Fitting an antibody Fv to a bacterial polyketide cyclase

The surface this binder covers on its target, a bacterial polyketide cyclase, spans a helix bearing phenylalanines and neighbouring loops that mix tryptophan and proline with charged residues. Every structure and outcome here comes from computation, and none has been checked by experiment.

Target sequence: MTITTEKSKEIVLAFYERYNARDVEGAVSYLGETYMQHNPWVTDGPEGFRRFVTFLRDNFPDGRNEVKRVIAEHDIVCLHVHSRRVPGETGRAIMDVFRVDERGKIVEHWDVIQAIPDNIYPPVNDNGYF

Starting binder: VH: DVQLQESGPSLVKPSQTLSLTCSVTGDSDTLSVWSWIRKFPGNRLEYMGYVIFPIETYYNPSLKSRISITRDTSKNQYYLDLNSVTTEDTATYYCANYTGRYWGQGTLVTVSA VL: DIVLTQSPATLSVTPGNSVSLSCRASQSIGNLLHWYQQKSHESPRLLIKYASERLSGIPSRFRGRGRGTRFRLSINSVETEDFGMYFCQQAYSSNRTFGGGTKLEIK

Folding the sequences together gives this model.
């Protein structure tokens, strides 16, 4: 029996709000013990995520992850995100993908990250990345 | 207790690549941000850039075509490469963590023929 | 780039007197400004972060203030160990530029 699309979306958005606030233990509480990480720079499980968010809190406390779009289907939720580690940077376009289990725990994560060029590479259209 | 130590040549000829190493002791955290800063004669400081393990870098736009900052986590070492140097690159080079709490002692690099 | 302008370039003071150093940013940077001290033959030392937060171990005679584009570092009752260079640095953007420095020297 699979979790509903609406429930998955609700869980991931609530988690992401805690993550954005650098509420380390609040964000960790959404994770399952088997949290499988596909970002090769972060280790598996809640502890790998705890270390990562602690790193962001300590080095980039003024960072911001703005959710632009949400796409969800059953147990999979994808967030289209404008991520900035400091207020004055152009930042990154990120697709954060999460899987939620039937208990309502986040158990798997993937991401795709594209740096947004500053004024070095003028774009051929005016639409921006979002 | 974190300590940083810069090493590399003290004299580099124009048009060559300046290569420096920062060795870090007392910190084995792979999620760290390490920076290079240089001080010119006349006491002007220039932020050169940083690396976050292992692939995210930021470079000062004035240096972006010439600079590379990299890391070897197995050796806990961070590297600065500055290509095509001129006498204007003569400076004391420091490695430091991103927040500025820990600095190396600095190494003077002179660029001359 | 965000330009930080420090003034004066040199400040001569008799120990025991108080001084104030200025740093001005070319655009608003909130409170994302840090102050460093560099004595002769030493590496830079972070004194103040976020305009006003002293690091542990920094004497209370050092006080930072400011927000937006105008920042000041005050040193009450300057001591002989305070002589050296003082730099502001912004952390608002990834290109964390420094000011040109103020040399604090004995009068």
């Amino acid at each position: 029996m699979t979790i509903t699309t609406e429930k998955s979306k609700e869980i991931v958005l609530a988690f992401y709000e805690r993550y954005n606030a650098r509420d380390v233990e609040g964000a960790v509480s959404y994770l399952g013990e088997t949290y499988m990480q596909h970002n090769p720079w972060v280790t598996d499980g809640p502890e790998g995520f705890r270390r990562f968010v602690t790193f962001l809190r300590d080095n980039f406390p003024d960072g911001r992850n703005e959710v632009k779009r949400v796409i969800a289907e059953h147990d999979i939720v994808c967030l289209h995100v404008h991520s900035r580690r400091v207020p004055g940077e152009t930042g990154r376009a990120i697709m954060d993908v999460f899987r939620v289990d039937e208990r309502g725990k986040i158990v798997e994560h993937w991401d795709v990250i594209q740096a947004i060029p500053d004024n070095i590479y003028p774009p051929v259209n005016d639409n921006g990345y979002f | 207790d974190v300590q940083l130590q810069e090493s590399g040549p003290s004299l580099v000829k124009p048009s060559q690549t300046l290569s420096l190493t920062c060795s870090v002791t007392g910190d084995s955290d792979t999620l760290s941000v390490w920076s290079w800063i240089r001080k010119f004669p006349g006491n002007r400081l220039e932020y050169m850039g940083y690396v976050i393990f292992p692939i995210e870098t930021y470079y000062n736009p004035s240096l972006k075509s010439r600079i590379s900052i990299t890391r070897d986590t197995s050796k806990n070492q961070y590297y600065l490469d500055l290509n095509s140097v001129t006498t204007e690159d003569t400076a004391t080079y420091y490695c430091a963590n991103y927040t500025g709490r820990y600095w190396g002692q600095g190494t003077l690099v002179t660029v001359s023929a | 780039d965000i330009v930080l302008t420090q003034s004066p370039a040199t400040l001569s003071v008799t120990p025991g007197n108080s001084v104030s150093l200025s740093c001005r940013a070319s655009q608003s940077i909130g409170n994302l400004l840090h102050w460093y001290q560099q004595k002769s033959h030493e590496s830079p030392r972070l004194l103040i972060k976020y305009a006003s937060e002293r690091l542990s171990g920094i004497p209370s005679r050092f006080r930072g203030r400011g927000r937006g584009t105008r920042f000041r570092l005050s040193i009450n009752s300057v001591e002989t160990e305070d002589f050296g260079m003082y730099f502001c640095q912004q952390a608002y953007s990834s290109n964390r530029t420094f000011g040109g420095g103020t040399k604090l020297e004995i009068k």

Binder residues carry H: or L: for the heavy or light chain, while unprefixed residues belong to the target. Numbering is sequential along each chain. At the start, the heavy chain lies against Trp41, Phe55 and Phe60 and forms salt bridges with Arg85 and Arg92, while the light chain meets the loop from Pro87 to Glu89.

1. Is predicted binding better after H:Ser32Ile + H:Glu56Tyr? No, it's far worse, and no reliable pose emerges. H:Ser32 in CDR-H1 only grazes Phe55, whereas H:Glu56 in CDR-H2 pairs with Arg85 and Arg92. Tyrosine cannot supply that negative charge, a plausible cause, though isoleucine may also crowd the site.

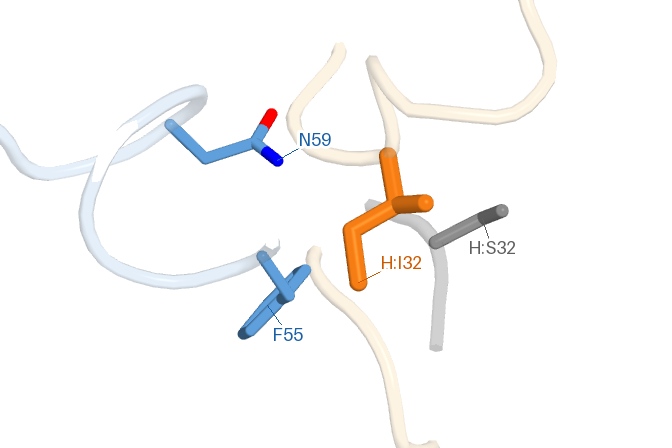
H:Ser32Ile near Phe55 and Asn59, with the old side chain gray, the new one orange and target residues blue. In every panel, a dashed line is a polar contact in that particular model; the text follows the consensus of the predictions, so the two can differ.

2. Will H:Asp29Asn + H:Thr99Val let the binder engage the target more strongly in the model? No, much less strongly, and its placement becomes uncertain. H:Asp29 in CDR-H1 has no stable contact here, and H:Thr99 in CDR-H3 just brushes Asp58 and Asn59. A charge and a hydroxyl disappear, but such faint contacts don't explain the decline.

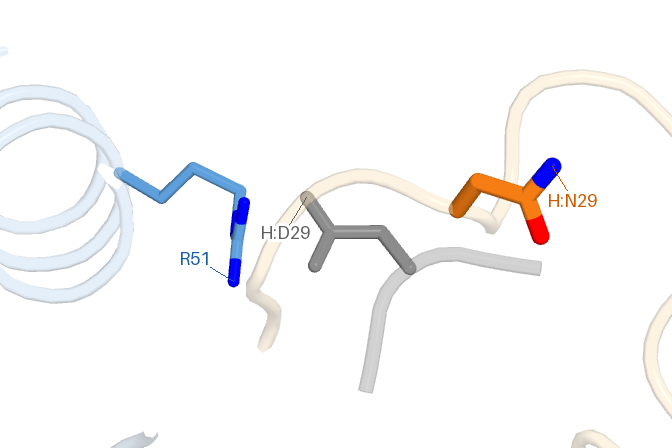
H:Asp29Asn, shown with Arg51.

3. Is the target predicted to be bound less tightly after H:Thr99Ser + L:Tyr92Ser? Yes, far less tightly, with no dependable pose. H:Thr99 loses only a methyl group. L:Tyr92 in CDR-L3 rests against Pro87 and Gly88 and makes a backbone hydrogen bond with Gly88. Serine keeps the backbone but probably offers too little packing surface.

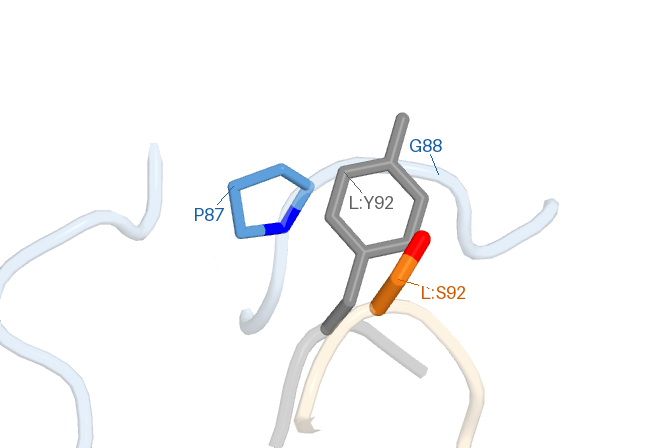
L:Tyr92Ser beside Pro87 and Gly88.

4. If you tried H:Val33Tyr + L:Tyr92Asn, what would you anticipate for binding? The prediction is a steep decline, without a settled pose. H:Val33 nestles against Phe55 and Phe60, where tyrosine may be too bulky, and asparagine again removes the ring lying on Pro87.

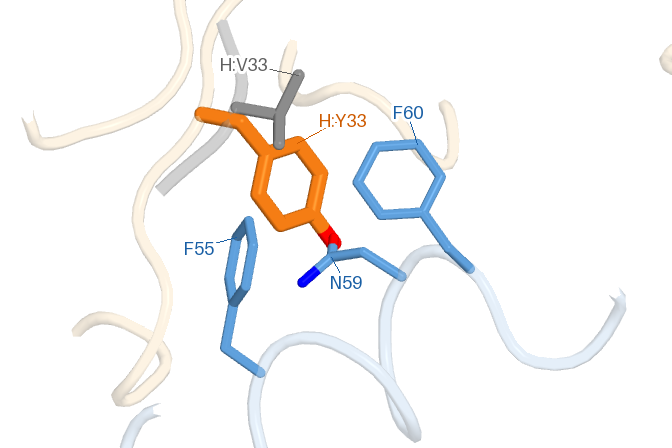
H:Val33Tyr laid onto the earlier design's pose, with Phe55, Asn59 and Phe60.

5. Does H:Glu56Trp + L:Tyr92Leu leave predicted binding increased, decreased or unchanged? Greatly decreased, and the binder cannot be placed reliably. Tryptophan gives up the salt bridges to Arg85 and Arg92, while leucine, though hydrophobic, lacks a flat face for Pro87. Either loss could be responsible.

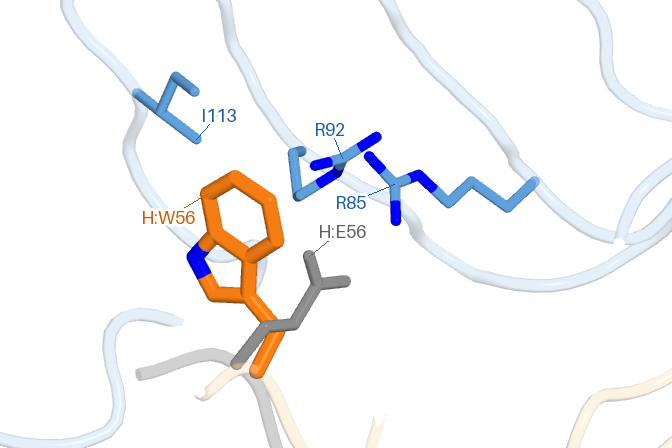
H:Glu56Trp near Arg85, Arg92 and Ile113.

6. Following L:Leu32Pro + L:Tyr50Gln, how does the binder compare with the best design so far? It is predicted to bind better, and both substitutions carry forward. In CDR-L1, proline gives up leucine's packing on Pro87 and merely skims Asp62. In CDR-L2, glutamine hydrogen-bonds to Asp62, where tyrosine only grazed Pro61 and Asp62. An amide suits a carboxylate, so this bond may contribute.

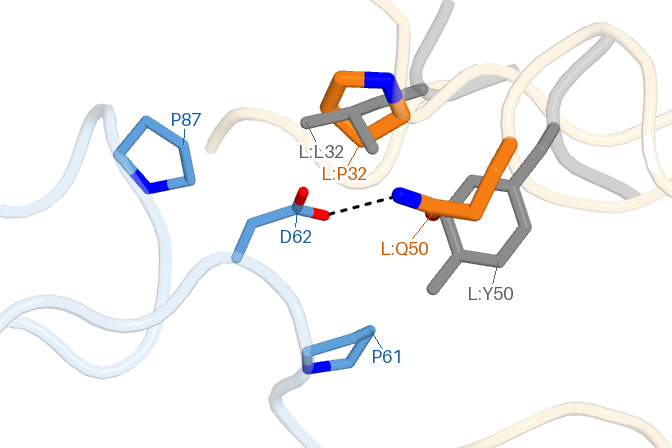
L:Tyr50Gln and L:Leu32Pro with Pro61, Asp62 and Pro87.

7. Is modelled binding better after H:Phe53Lys + L:Tyr92His? No, it's worse. Lysine in CDR-H2 still lies against Trp41. Histidine keeps the Pro87 contact and backbone hydrogen bond but stops packing against Gly88. Elsewhere, a salt bridge that H:Asp29 makes with Arg51 in the best design so far disappears. Both losses may count.

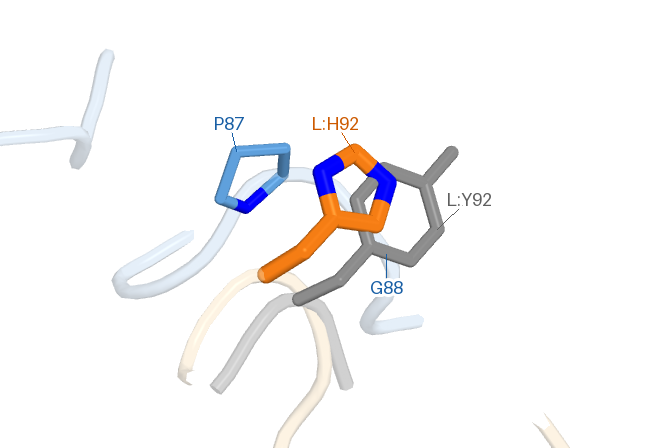
L:Tyr92His beside Pro87 and Gly88.

8. Will H:Ile52Pro + H:Tyr98Thr give stronger predicted engagement? No, much weaker, with no trustworthy pose. H:Ile52 in CDR-H2 touches Phe55, Phe60 and Arg85, and H:Tyr98 in CDR-H3 covers Asn59 and Phe60. Shrinking both probably strips the aromatic patch of its partners, and proline may distort the loop.

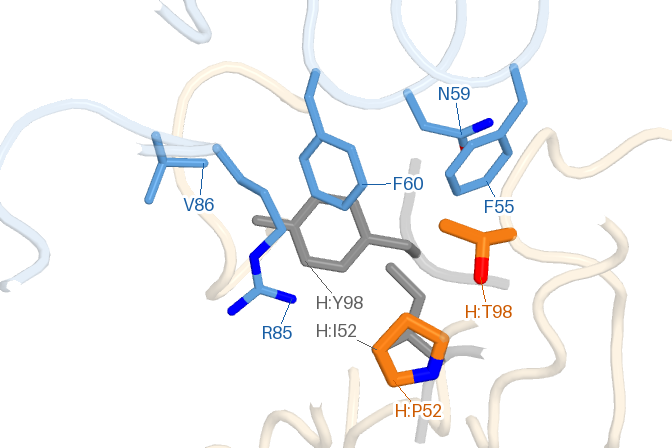
H:Tyr98Thr and H:Ile52Pro around Phe55, Asn59, Phe60 and Arg85.

9. Will the modelled target be held less tightly after H:Ser32Arg + H:Tyr98Phe? Yes, far less tightly. Yet arginine presses on Phe55, which serine hardly reached, and phenylalanine retains the contacts with Asn59 and Phe60. The contacts don't explain this, though a charge against a hydrophobic patch or the missing hydroxyl might.

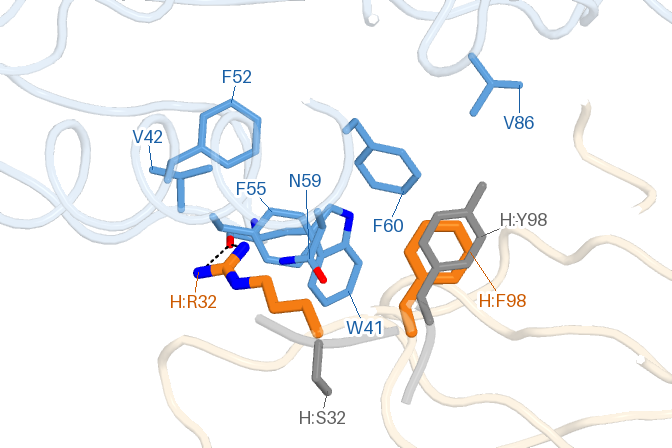
H:Tyr98Phe and H:Ser32Arg with Trp41, Phe55, Asn59 and Phe60.

10. What would you anticipate from H:Asp29Ser + L:Gln50Tyr? A large predicted decline, leaving the pose in doubt. Serine cannot form the salt bridge to Arg51, and tyrosine displaces the amide bonded to Asp62. Disturbing both polar contacts together may be too much.

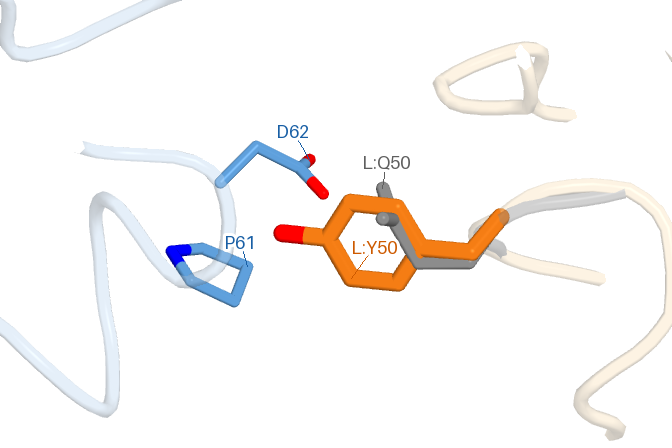
L:Gln50Tyr laid onto the earlier design's pose, near Pro61 and Asp62.

11. Does H:Ser28Thr + L:Ser93Thr raise, lower or preserve computed binding? It raises it, and both substitutions are kept. H:28 in CDR-H1 has no lasting target contact either way. L:Ser93 in CDR-L3 only skims Val86 and Gly88, while threonine settles against Gly88. Its extra methyl plausibly fills space beside a residue with no side chain.

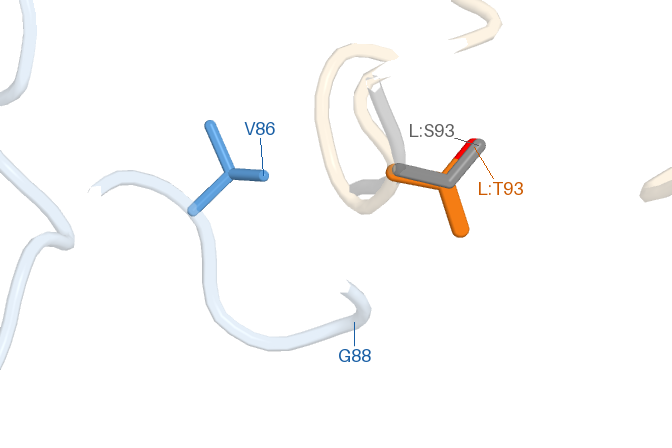
L:Ser93Thr near Val86 and Gly88.

12. Following L:Pro32Leu + L:Gln50Tyr, how does the binder compare? It is predicted to bind comparably, so the best design so far stands. Leucine lies against Asp62 and Pro87, tyrosine both packs against and hydrogen-bonds to Asp62, and H:Val33 gains contact with Asn59. The original pair thus serves about as well in this background, perhaps because Asp62 still has a donor.

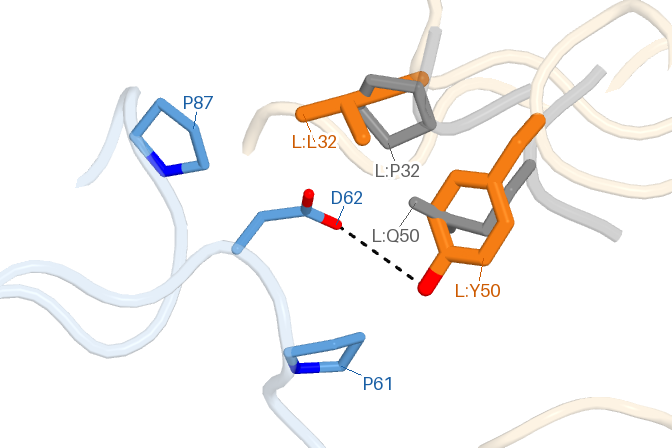
L:Gln50Tyr and L:Pro32Leu with Pro61, Asp62 and Pro87.

13. Is predicted binding better after H:Ile55Thr + H:Arg101Glu? Better, yes, and both carry forward. H:Ile55 in CDR-H2 has by now lost its initial contact with Trp41, and neither it, H:Arg101 in CDR-H3 nor their replacements touch the target consistently. H:Leu31 does gain contact with Arg51, so the benefit may be indirect, through loop shape or overall charge.

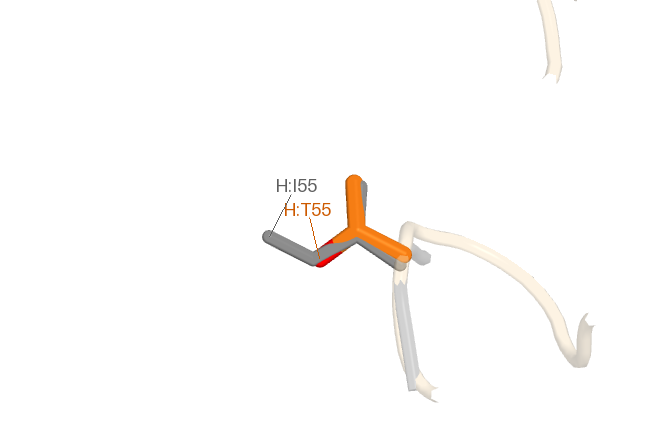
H:Ile55Thr, with no target residue close enough to draw.

14. Will H:Leu31Asp + H:Pro54Arg strengthen engagement in the model? No, they weaken it. H:Leu31 in CDR-H1 sits against Arg51, Phe52 and Phe55, whereas aspartate scarcely reaches Phe55 and Asn59. Arginine keeps proline's contact with Trp41 and H:Phe53 gains Phe55, but the H:Asp29 salt bridge breaks. A carboxylate probably suits these aromatic rings poorly.

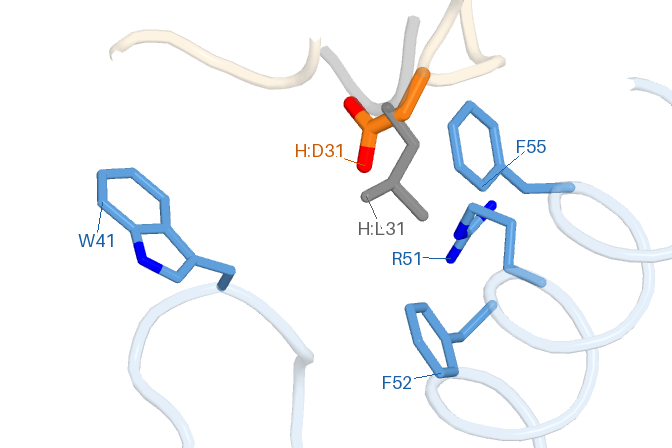
H:Leu31Asp with Trp41, Arg51, Phe52 and Phe55.

15. Is the target expected to be bound less tightly after H:Thr99Asn + L:Ala91Ser? Yes, less tightly. H:Thr99 now leans on Asn59, and asparagine trades that for a hydrogen bond to the Asp58 backbone. L:91 in CDR-L3 grazes Val86 either way. The new bond apparently fails to repay the lost packing, though serine may carry its own cost.

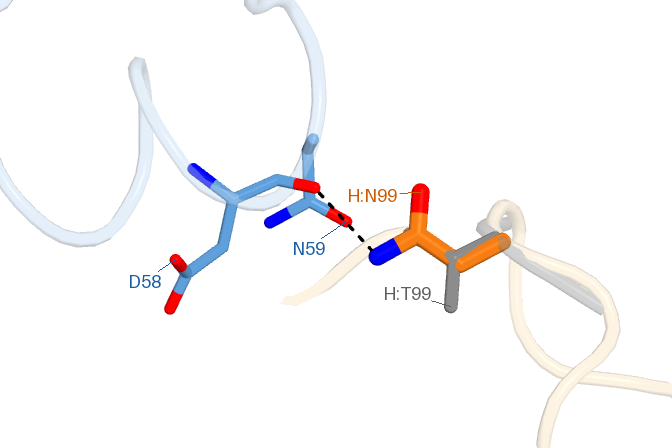
H:Thr99Asn beside Asp58 and Asn59.

16. If you tried H:Asp29Gln + H:Ser32Met, what would you expect? The model shows a decline in binding. Neutral glutamine loses the Arg51 salt bridge, and H:Leu31 also parts from Arg51. Methionine adds packing on Phe55, but as with arginine at H:32, closer contact there accompanies a poorer result.

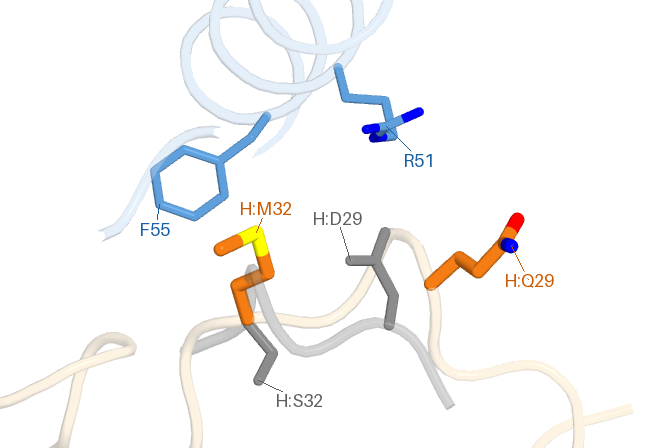
H:Ser32Met and H:Asp29Gln with Arg51 and Phe55.

17. Is computed binding increased, decreased or unchanged by H:Pro54Glu + L:Gln50Tyr? Decreased. Glutamate still touches Trp41 and H:Phe53 gains Phe55, but this time tyrosine rests on Pro61 without bonding to Asp62. That missing bond, or the loss of proline's rigidity in CDR-H2, could account for it.

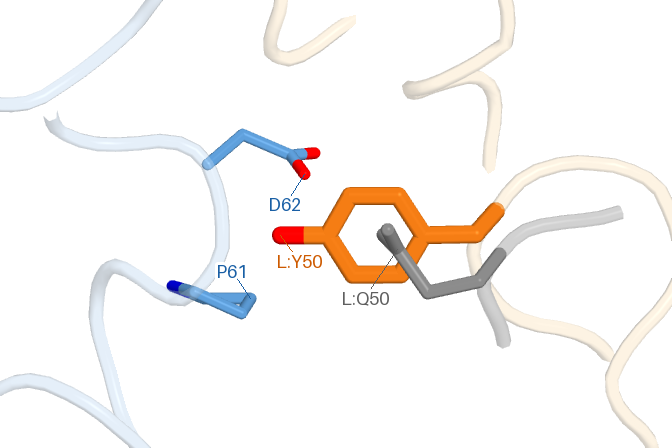
L:Gln50Tyr near Pro61 and Asp62.

The best design overall is candidate 13, which carries H:Ser28Thr + H:Ile55Thr + H:Arg101Glu + L:Leu32Pro + L:Tyr50Gln + L:Ser93Thr. It is predicted to bind far better than the starting design, with a confidently modelled interface.

Final binder: VH: DVQLQESGPSLVKPSQTLSLTCSVTGDTDTLSVWSWIRKFPGNRLEYMGYVIFPTETYYNPSLKSRISITRDTSKNQYYLDLNSVTTEDTATYYCANYTGEYWGQGTLVTVSA VL: DIVLTQSPATLSVTPGNSVSLSCRASQSIGNPLHWYQQKSHESPRLLIKQASERLSGIPSRFRGRGRGTRFRLSINSVETEDFGMYFCQQAYTSNRTFGGGTKLEIK

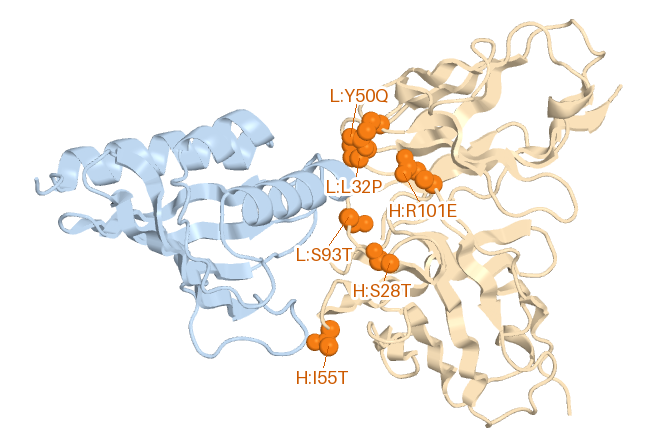
The whole final complex, with the target pale blue, the binder pale orange and side chains that differ from the start as orange spheres.

So what does this target want? Every substitution comes paired, so individual preferences remain inferences. The predictions favor hydrophobic cover for Phe55 and Phe60 from H:Leu31, H:Val33, H:Ile52 and H:Tyr98, with H:Phe53 and H:Pro54 against Trp41 and H:Thr99 against Asn59. Around that core they favor acids at H:29 and H:56 facing Arg51 and Arg85, and a hydrogen-bond donor at L:50 that reaches Asp62. The loop from Pro87 to Glu89 is best served by the ring of L:Tyr92, the methyl of L:Thr93 and a hydrogen bond from L:Ser94. The predictions argue against neutralizing either acid, enlarging H:Ser32 or H:Val33, replacing either interface tyrosine, and putting charges against the aromatic residues.